The target is the phosphorelay protein LuxU from Vibrio sp. B1ASS3, and the binder is an antibody Fv. All structures and binding effects described here come from computation rather than measurement.

Target sequence: MRVTEVNYLLEHVCFGDAIEANELVLTFYNEILKLGNNTCFKSDFFVLQDEMQRSLHKLTGSSGLMGLNSLSCYIKTITYTDDYVINYYLYKKSTKAILSYLQDILLILRK

Starting design: VH: DVQLQESGPSLVKPSQTLSLTCSVTGDSVRSFFWSWIRKFPGNRLEYMGYVASYVPPNYNPSLKSRISITRDTSKNQYYLDLNSVTTEDTATYYCANTWDFYWGQGTLVTVSA VL: DIVLTQSPATLSVTPGNSVSLSCRASQSVGLDLHWYQQKSHESPRLLIKYISILDSGIPSRFRGRGRGTRFRLSINSVETEDFGMYFCQQSYNYKYTFGGGTKLEIK

A model of the two together, with the target as the first chain:
């Protein structure tokens, strides 16, 4: 539940500082937006695959440290096939799902 | 199930501002990228720009001095304002979400004296 | 700005034959290349996303290929409902452009 996760972020990561919590989540949002944009645009599919895997690993860790456990669990369910085009499409869809989750968190923090 | 619907005038005089509304159901205009695209007589498509969350709007450089794309999250609508129109702005205007590949039905706007 | 150049501008074909449409980008767009069909007085219809992924409900006679700067849309055994305009569109770096289109018409 998003309210429970927002409470954890505020109390245990940001020590009650709602401005800092908002800035942390916004920074995370913008980093994910950048990753969804440029890391996958070159012709070298092996570099593309490796970059996607490293990005998902980092996002799993960062979301877990912020107490965003439903997000961390979602990211762990993302699996790759042997088809790079399908993997890229799944990565783009995952990026949208993550950004939607963070949007909900930001809306709760602002109220 | 996402639906986009354009509305606004079908006839606008030269030098006026063309103002269109996109009404969205099944998704929220608060998040992601919401775009305007137009099709000229002769079948050329032109991407006009988008409004997005937490980043500035992005506009086609050829329209940058004349275009504004805004949104009203309480009405779940977003808008196109194109200033100082000429007959060359006659086109079918579409609202679209190009991230999820949703398109409106399109509305023909004629710019004529 | 990334320019998408489609060729040919017009392609005449007898139903039952196969065709291939070209789209070339002025710089690499990676996998962010999509194909639309547009018939007269209709909204653009997504055919193929991310080079080669067919959208839901699109017949398997449509096939996309390419990478980087060179892309092709193939239609095996063209049917009468396939005539119309075809556009490529790129979404690289959240900047969107369309190709000039290829008109597919009956020979």
């Amino acid at each position: 539940m998003r309210v429970t996760e927002v409470n954890y972020l505020l109390e245990h990561v940001c020590f009650g500082d709602a401005i800092e919590a908002n800035e942390l989540v916004l920074t995370f949002y913008n980093e994910i937006l950048k990753l969804g944009n440029n890391t996958c645009f070159k012709s070298d599919f092996f570099v593309l695959q490796d970059e996607m895997q490293r990005s998902l690993h980092k996002l799993t860790g960062s979301s877990g440290l912020m107490g965003l456990n439903s997000l961390s669990c979602y990211i762990k369910t993302i699996t790759y096939t042997d088809d790079y085009v399908i993997n890229y499409y799944l990565y783009k869809k995952s990026t949208k799902a993550i950004l939607s989750y963070l949007q909900d968190i930001l809306l709760i923090l602002r109220k | 199930d996402v639906q986009l619907q354009e509305s606004g005038p079908s006839l606008v005089k030269p030098s006026q501002t063309l103002s269109l509304t996109c009404s969205v159901t099944g998704d929220s205009v608060r998040s992601f990228f919401w775009s305007w695209i137009r099709k000229f007589p002769g079948n050329r498509l032109e991407y006009m720009g988008y409004v997005a969350s937490y980043v500035p709007p992005n506009y086609n450089p050829s329209l940058k001095s004349r275009i504004s794309i805004t949104r009203d999250t309480s009405k779940n609508q977003y808008y196109l304002d194109l200033n100082s129109v000429t007959t060359e702005d006659t086109a079918t205007y579409y609202c679209a979400n190009t991230w999820d590949f949703y398109w409106g039905q399109g509305t023909l706007v004629t710019v004529s004296a | 700005d990334i320019v998408l150049t489609q060729s040919p501008a017009t392609l005449s074909v007898t139903p039952g034959n196969s065709v291939s449409l070209s789209c070339r980008a002025s710089q690499s767009v990676g996998l962010d290349l999509h194909w639309y069909q547009q018939k007269s007085h209709e909204s653009p219809r997504l055919l193929i996303k991310y080079i080669s992924i067919l959208d839901s409900g699109i017949p398997s006679r449509f096939r996309g290929r390419g990478r980087g700067t060179r892309f092709r849309l193939s239609i095996n055994s063209v049917e009468t409902e396939d005539f119309g305009m075809y556009f490529c569109q790129q979404s690289y770096n959240y900047k969107y452009t369309f190709g000039g289109g290829t008109k597919l018409e009956i020979k």

Numbering runs sequentially along each chain rather than following an antibody scheme. Binder residues are tagged HC (heavy chain) or LC (light chain), and untagged residues belong to the target.

The starting design sits across a mostly helical surface. HC Y54 lies against L26, Y29, Q103 and L106, while HC D100 forms a salt bridge with K96. LC CDR1 and CDR2 cover the stretch from V85 to K92, and LC CDR3 hydrogen-bonds to N37.

## Trial 1

The substitutions are HC S53N and LC G30L, L31Y and S52R. Beforehand, HC S53 hydrogen-bonds to Q103, LC G30 grazes F41, LC L31 touches V85 and Y88, and LC S52 brushes V85.

The set is predicted to be beneficial and becomes the current lead. LC Y31 adds F45 and Y84, LC L30 reaches S43 and Y88, and LC R52 forms a salt bridge with D83. HC N53 keeps the Q103 bond. Wider hydrophobic coverage and the new charge pair probably outweigh the hydrogen bonds that LC N93 loses to N37.

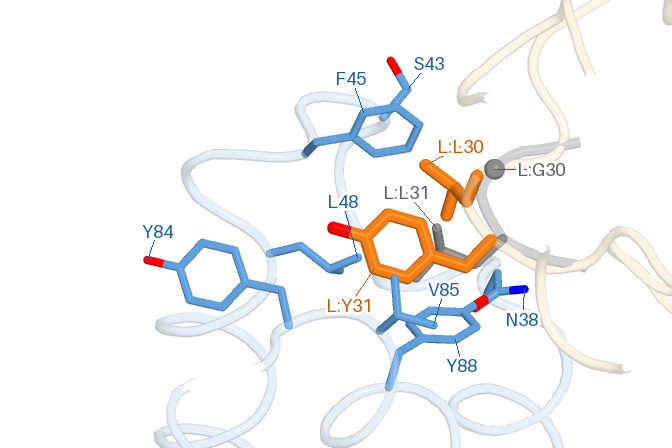
LC L31Y and G30L near S43, F45, Y84, V85 and Y88, with old side chains in gray, new ones in orange and target residues in blue. Dashes in these pictures mark polar contacts in a single prediction; some don't hold up in repeat predictions, and the text doesn't count them.

## Trial 2

HC Y54I accompanies LC Y31N, K49Y and Y94T. The three outgoing tyrosines touch, respectively, the patch around L26 and L106, the patch around F45 and Y88, and the backbone of L33, G36 and N37. LC K49 rests against Y89.

The variant ranks lower. HC I54 loses L26 and R110, LC N31 loses F45 and V85, and LC T94 only skims N37, while LC Y49 still meets Y89. The smaller side chains apparently cannot span what the rings covered.

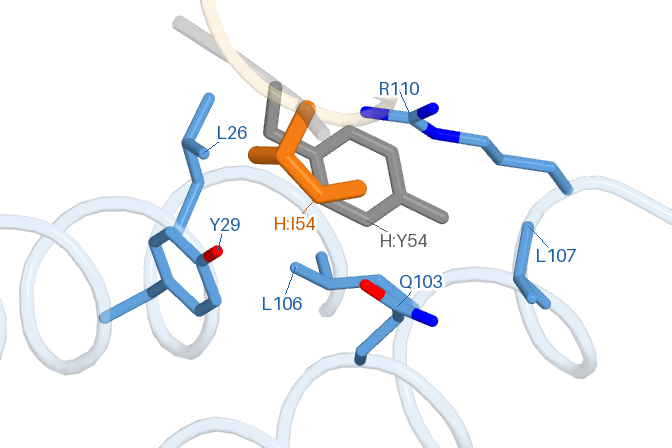
HC Y54I beside L26, Y29, Q103, L106 and R110.

## Trial 3

This trial combines HC F32V with LC Y31L and R52I. In the current lead, HC F32 touches L99, LC Y31 spans F45, Y84, V85 and Y88, and LC R52 pairs with D83.

Predicted affinity is lower. HC V32 meets K96 instead of L99, and LC L31 gives up F45. LC I52 retains V85 but has no charge to offer D83, so hydrophobic contact alone may be a poor substitute there.

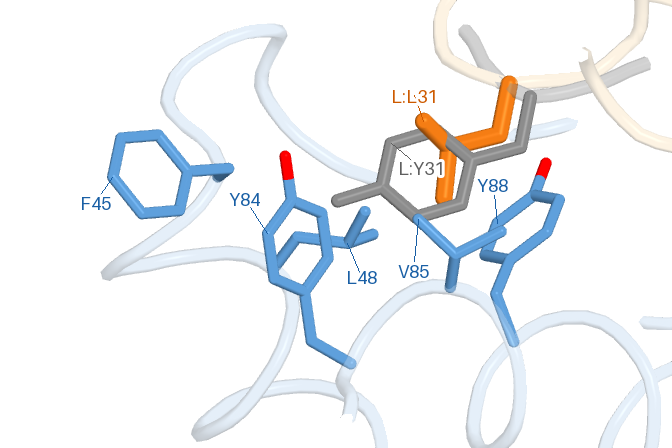
LC Y31L among F45, L48, Y84, V85 and Y88.

## Trial 4

HC F32Y and Y54T change the residues facing L99 and the L26 patch. LC Y31T and R52I change those facing F45 and D83.

The design comes out far behind in the prediction, with no reliable placement on the target. Losing two large rings and a salt bridge together is a plausible cause, though there are no contacts to confirm it.

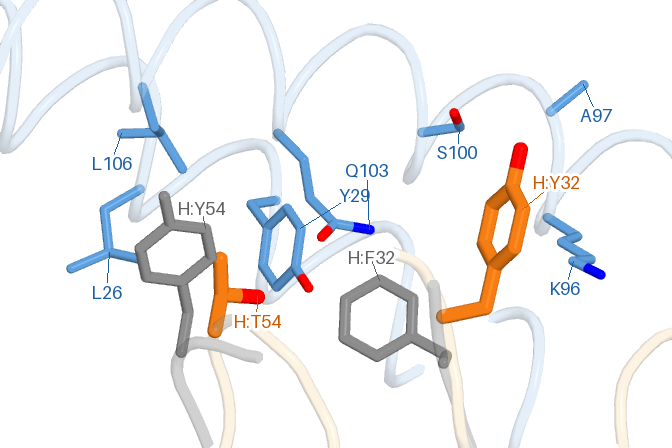
HC Y54T and F32Y, overlaid on the earlier design's pose, near L26, Y29, K96, S100 and L106.

## Trial 5

The LC receives K49N, R52E, I53T and Y94W. The original residues contact, in order, Y89; D83 and V85; V85, I86 and Y89; and the stretch from L33 to N37.

These substitutions are expected to reduce affinity sharply, and the binding mode is too uncertain to read. In the earlier pose, LC E52 would put a negative charge beside D83, and LC T53 would offer its hydrophobic neighbours less surface. Either could contribute.

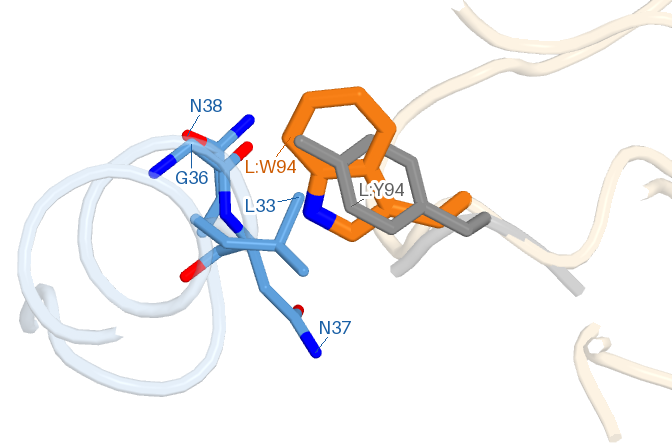
LC Y94W next to L33, G36, N37 and N38.

## Trial 6

HC A52M joins LC N93G and Y94F. HC A52 has no consistent contact, LC N93 grazes N37, and LC Y94 hydrogen-bonds to the backbone of L33, G36 and N37.

The variant ranks higher, and all three substitutions are carried forward. HC M52 reaches L33, and LC F94 lies against L33, G36 and N37. LC G93 forms a backbone-to-backbone hydrogen bond with N37, perhaps helped by glycine's flexibility. Nonpolar coverage of L33 and this bond seem to compensate for the missing tyrosine hydroxyl.

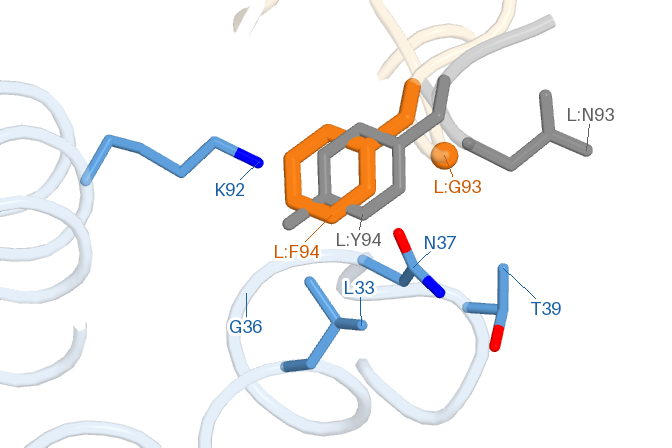
LC Y94F and N93G alongside L33, G36 and N37.

## Trial 7

The changes are HC Y54F and V55L with LC R52N and F94E. HC Y54 currently touches L26, Y29 and L106, HC V55 and LC F94 both touch L33, and LC R52 bridges to D83.

The combination is predicted to be deleterious. HC F54 shifts toward L107 and R110, HC L55 meets Y29, and LC E94 makes no lasting contact. The D83 salt bridge and the bond from HC N53 to Q103 both disappear. Uncovering L33 and leaving D83 unpaired are likely costs.

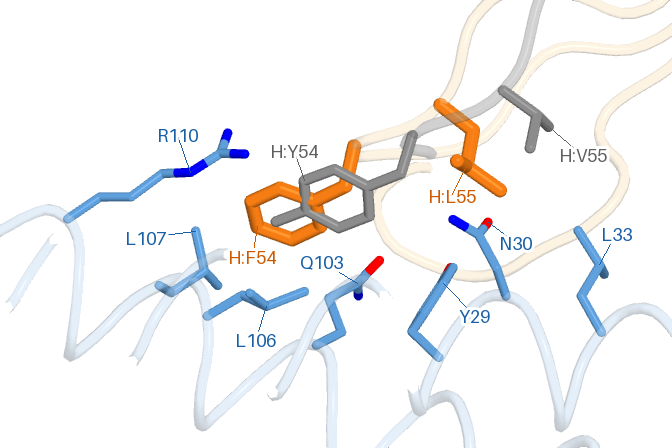
HC Y54F and V55L with Y29, L33, Q103, L106, L107 and R110.

## Trial 8

The HC takes R30Y, F32E, Y54D and W99Y. HC R30 contacts Q103 and L107; HC F32 covers Y29, K96, L99 and S100; HC Y54 occupies the L26 patch; and HC W99 touches K92 and K96.

This design comes out behind in the prediction. Yet HC E32 forms a salt bridge with K96, HC D54 forms one with R110, and HC Y30 and Y99 add hydrogen bonds. Exposed polar pairs, which compete with water, probably fail to repay the hydrophobic contacts lost at HC 32 and 54.

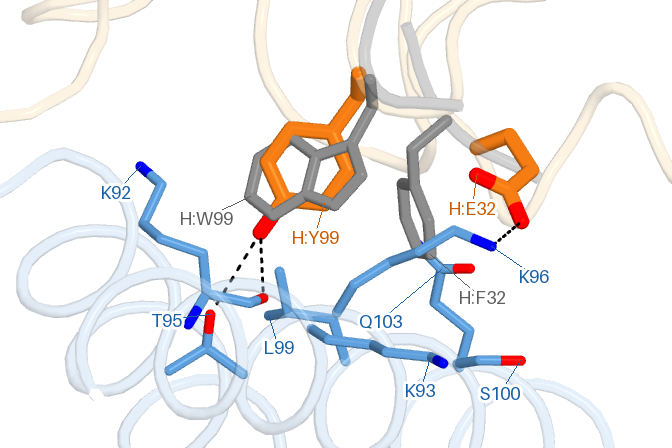
HC W99Y and F32E near K92, T95, K96, L99 and S100.

## Trial 9

HC D100V and LC R52P replace the salt-bridge partners of K96 and D83. LC Y31G replaces the ring lying against F45, L48, V85 and Y88.

Predicted affinity is much lower, and no dependable complex emerges. Two charge pairs and a broad aromatic contact are removed at once, and proline may also distort LC CDR2. Their separate effects cannot be distinguished.

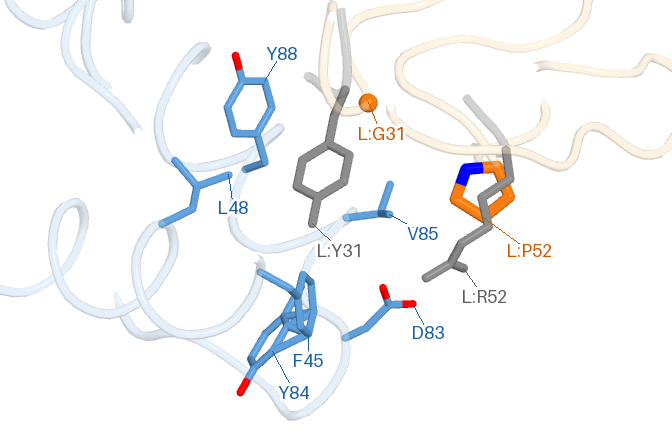
LC Y31G and R52P, superimposed on the earlier design's pose, near F45, L48, D83, V85 and Y88.

## Trial 10

HC N53D is tested with LC S28L and L30R. HC N53 hydrogen-bonds to Y29 and Q103, LC S28 brushes S43, and LC L30 contacts S43 and Y88.

The set is predicted to be roughly neutral, so the current lead stays. HC D53 preserves both bonds, and LC L28 finds no regular partner. LC R30 leaves Y88, touches L48 and hydrogen-bonds to the backbone of F41 and S43. This loop edge seems to accept either polar or nonpolar contact.

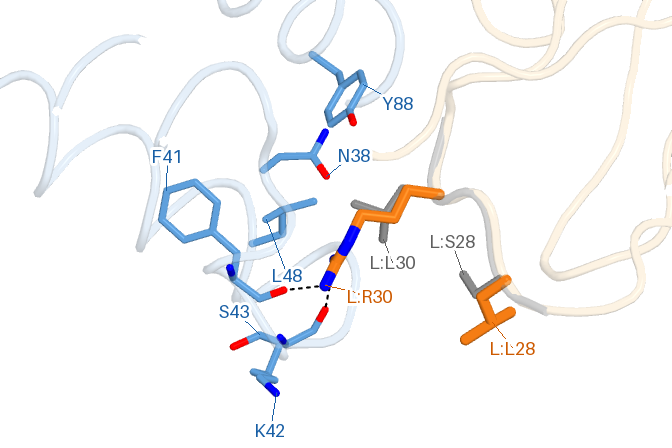
LC L30R and S28L near F41, S43, L48 and Y88.

## Trial 11

HC F32I and D100Q come with LC D32E. HC F32 spans Y29, K96, L99 and S100, HC D100 pairs with K96, and LC D32 engages Y88 and K92.

The variant ranks lower. LC E32 keeps its partners and adds a bond to N38, but HC Q100 cannot form the K96 salt bridge. HC I32 retains only K96 and L99, and HC N53 loses its Q103 bond. The HC losses are the likelier explanation.

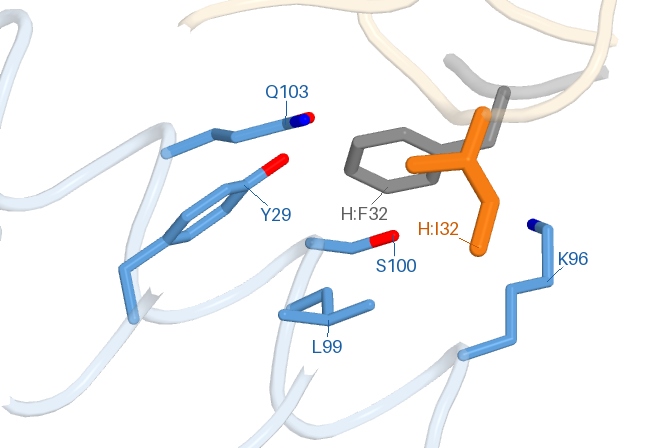
HC F32I facing Y29, K96, L99 and S100.

## Trial 12

The substitutions are HC F32L and Y54H and LC I53V. The two HC rings cover the surface around L99 and L26, while LC I53 touches V85, I86 and Y89.

They are expected to reduce affinity greatly. HC L32 holds only L99, LC V53 holds only Y89, and the bond from HC N53 to Q103 is lost. HC H54 keeps the tyrosine's contacts and bonds to R110, but its more polar ring may suit the leucines poorly. Thinner hydrophobic contact on both chains could explain the drop.

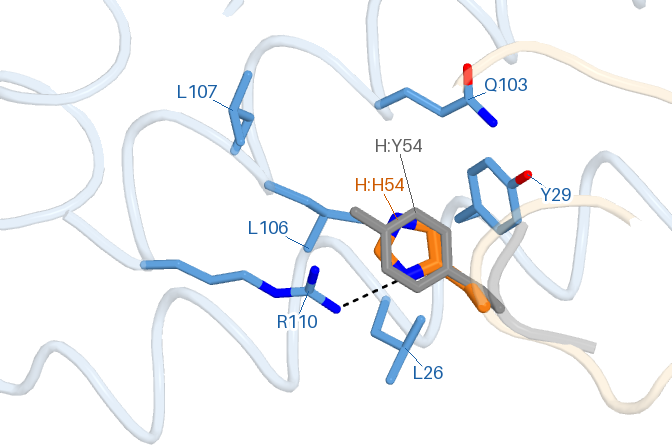
HC Y54H amid L26, Y29, L106 and R110.

## Trial 13

HC S31N, F32L and Y54F are combined with LC I51V. HC S31 skims K96, and LC I51 has no persistent contact. HC F32 and Y54 still cover the L99 and L26 patches.

Predicted affinity is higher, making this the current lead. HC F54 keeps L26, Y29 and L106 and adds Q103, HC L32 touches K96, L99 and S100, and HC W99 gains L99. HC N31 and LC V51 make no consistent contact. A closer nonpolar fit is plausible, but HC F32L and Y54F each appeared in a lower-ranked variant, so their value may depend on the accompanying substitutions.

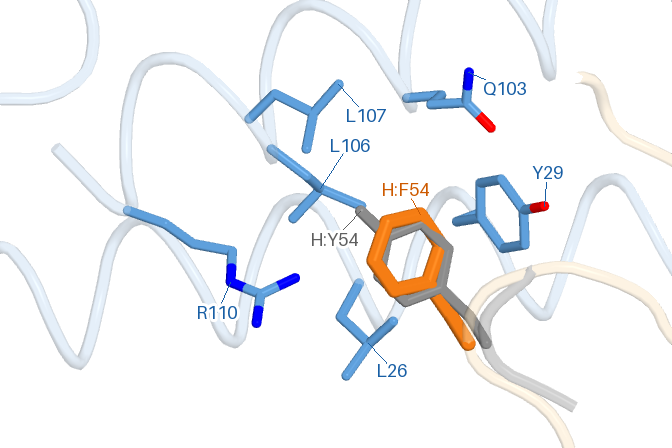
HC Y54F set against L26, Y29, Q103 and L106.

## Trial 14

This trial pairs HC L32W and N53L with LC S28K and Y92H. HC L32 contacts K96, L99 and S100, and HC N53 bonds to Y29 and Q103. LC S28 and Y92 lightly touch F45 and N38, respectively.

The result ranks far lower. HC W32 loses L99, and HC L53 meets L107 but cannot hydrogen-bond to Q103. LC H92 contacts N38, while LC K28 stays clear. HC F54 also leaves L26 and Y29, suggesting that the HC substitutions disturb the fit of their neighbours.

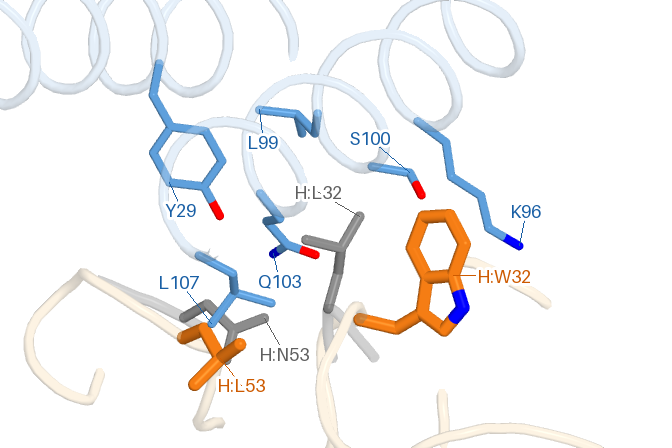
HC L32W and N53L near Y29, K96, L99, Q103 and L107.

## Trial 15

HC L32F and N53S and LC Y31L restore starting residues, alongside LC L30I. The outgoing HC pair contacts the K96 to Q103 stretch and Y29. LC L30 touches N38, S43, F45 and Y88, and LC Y31 touches F45, L48, V85 and Y88.

The set is predicted to be deleterious. HC S53 keeps both hydrogen bonds, but HC F32 misses L99, LC I30 drops N38 and S43, and LC L31 trades L48 for Y84. Several small losses of fit probably add up.

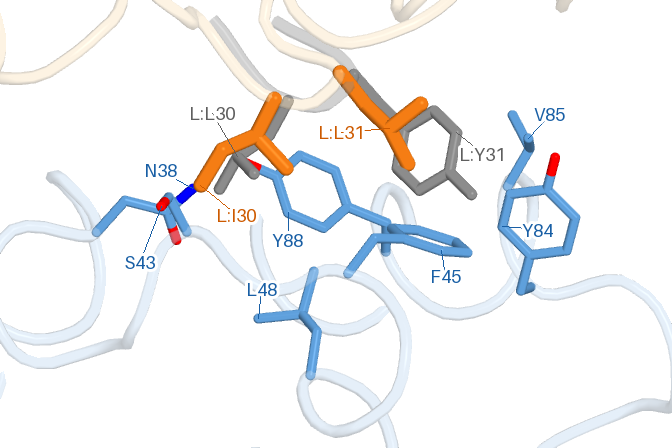
LC Y31L and L30I with N38, S43, F45, L48, Y84 and Y88.

## Trial 16

The LC substitutions are Y31L, D32Q, K49Y and G93K. LC Y31 covers the F45 patch, LC D32 pairs with K92, LC K49 touches Y89, and LC G93 bonds to the N37 backbone.

The variant comes out behind in the prediction. LC Q32 retains hydrogen bonds to N38 and Y88 but loses the salt bridge, and LC K93 touches N37 without the backbone bond. LC L31 again misses L48, while LC Y49 keeps Y89. The lost charge pair and backbone bond are likely contributors.

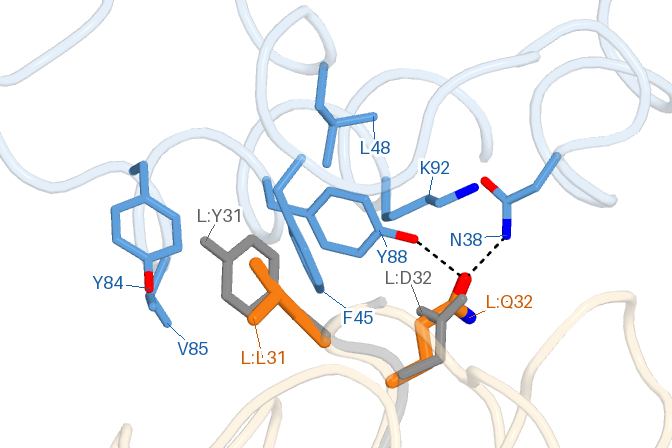
LC Y31L and D32Q near N38, F45, L48, Y88 and K92.

## The resulting design

The best design is the one from trial 13. It carries HC S31N, F32L, A52M, S53N and Y54F, and LC G30L, L31Y, I51V, S52R, N93G and Y94F. Its predicted affinity is far higher than that of the start, with moderate confidence in the modelled interface.

Final sequence: VH: DVQLQESGPSLVKPSQTLSLTCSVTGDSVRNLFWSWIRKFPGNRLEYMGYVMNFVPPNYNPSLKSRISITRDTSKNQYYLDLNSVTTEDTATYYCANTWDFYWGQGTLVTVSA VL: DIVLTQSPATLSVTPGNSVSLSCRASQSVLYDLHWYQQKSHESPRLLIKYVRILDSGIPSRFRGRGRGTRFRLSINSVETEDFGMYFCQQSYGFKYTFGGGTKLEIK

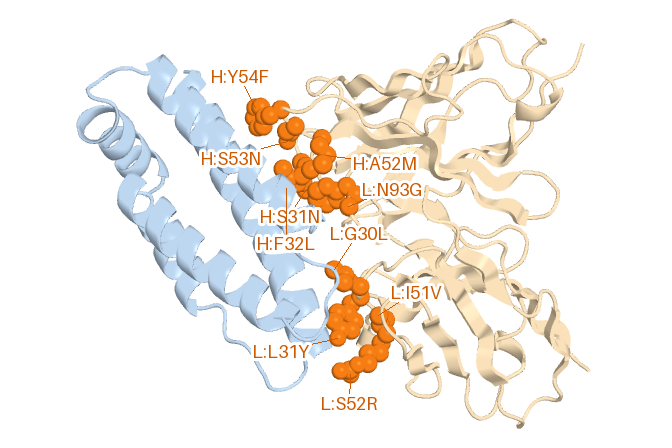
The final complex, with the target in pale blue, the binder in pale orange and side chains that differ from the start as orange spheres.

## What this target wants

Because substitutions always came in groups, preferences at single positions are inferences. The predictions favor aromatic rings at three sites: HC F54 against L26, Y29 and L106; LC Y31 against F45, L48, V85 and Y88; and LC F94 against L33 to N37. Aliphatic side chains fill in around them, with HC L32 at L99, HC M52 at L33 and LC I53 at V85, I86 and Y89. LC Y50 and HC W99 are retained along the stretch from Y88 to L99.

The favored polar contacts are salt bridges from LC R52 to D83, LC D32 to K92 and HC D100 to K96. A small hydrogen-bonding residue at HC 53 serves Q103, and glycine at LC 93 accompanies the backbone bond to N37. LC 30 appears to accept leucine or arginine.

The predictions argue against shrinking the three rings, removing or reversing those charges, placing tryptophan at HC 32, and trading hydrophobic coverage for new salt bridges.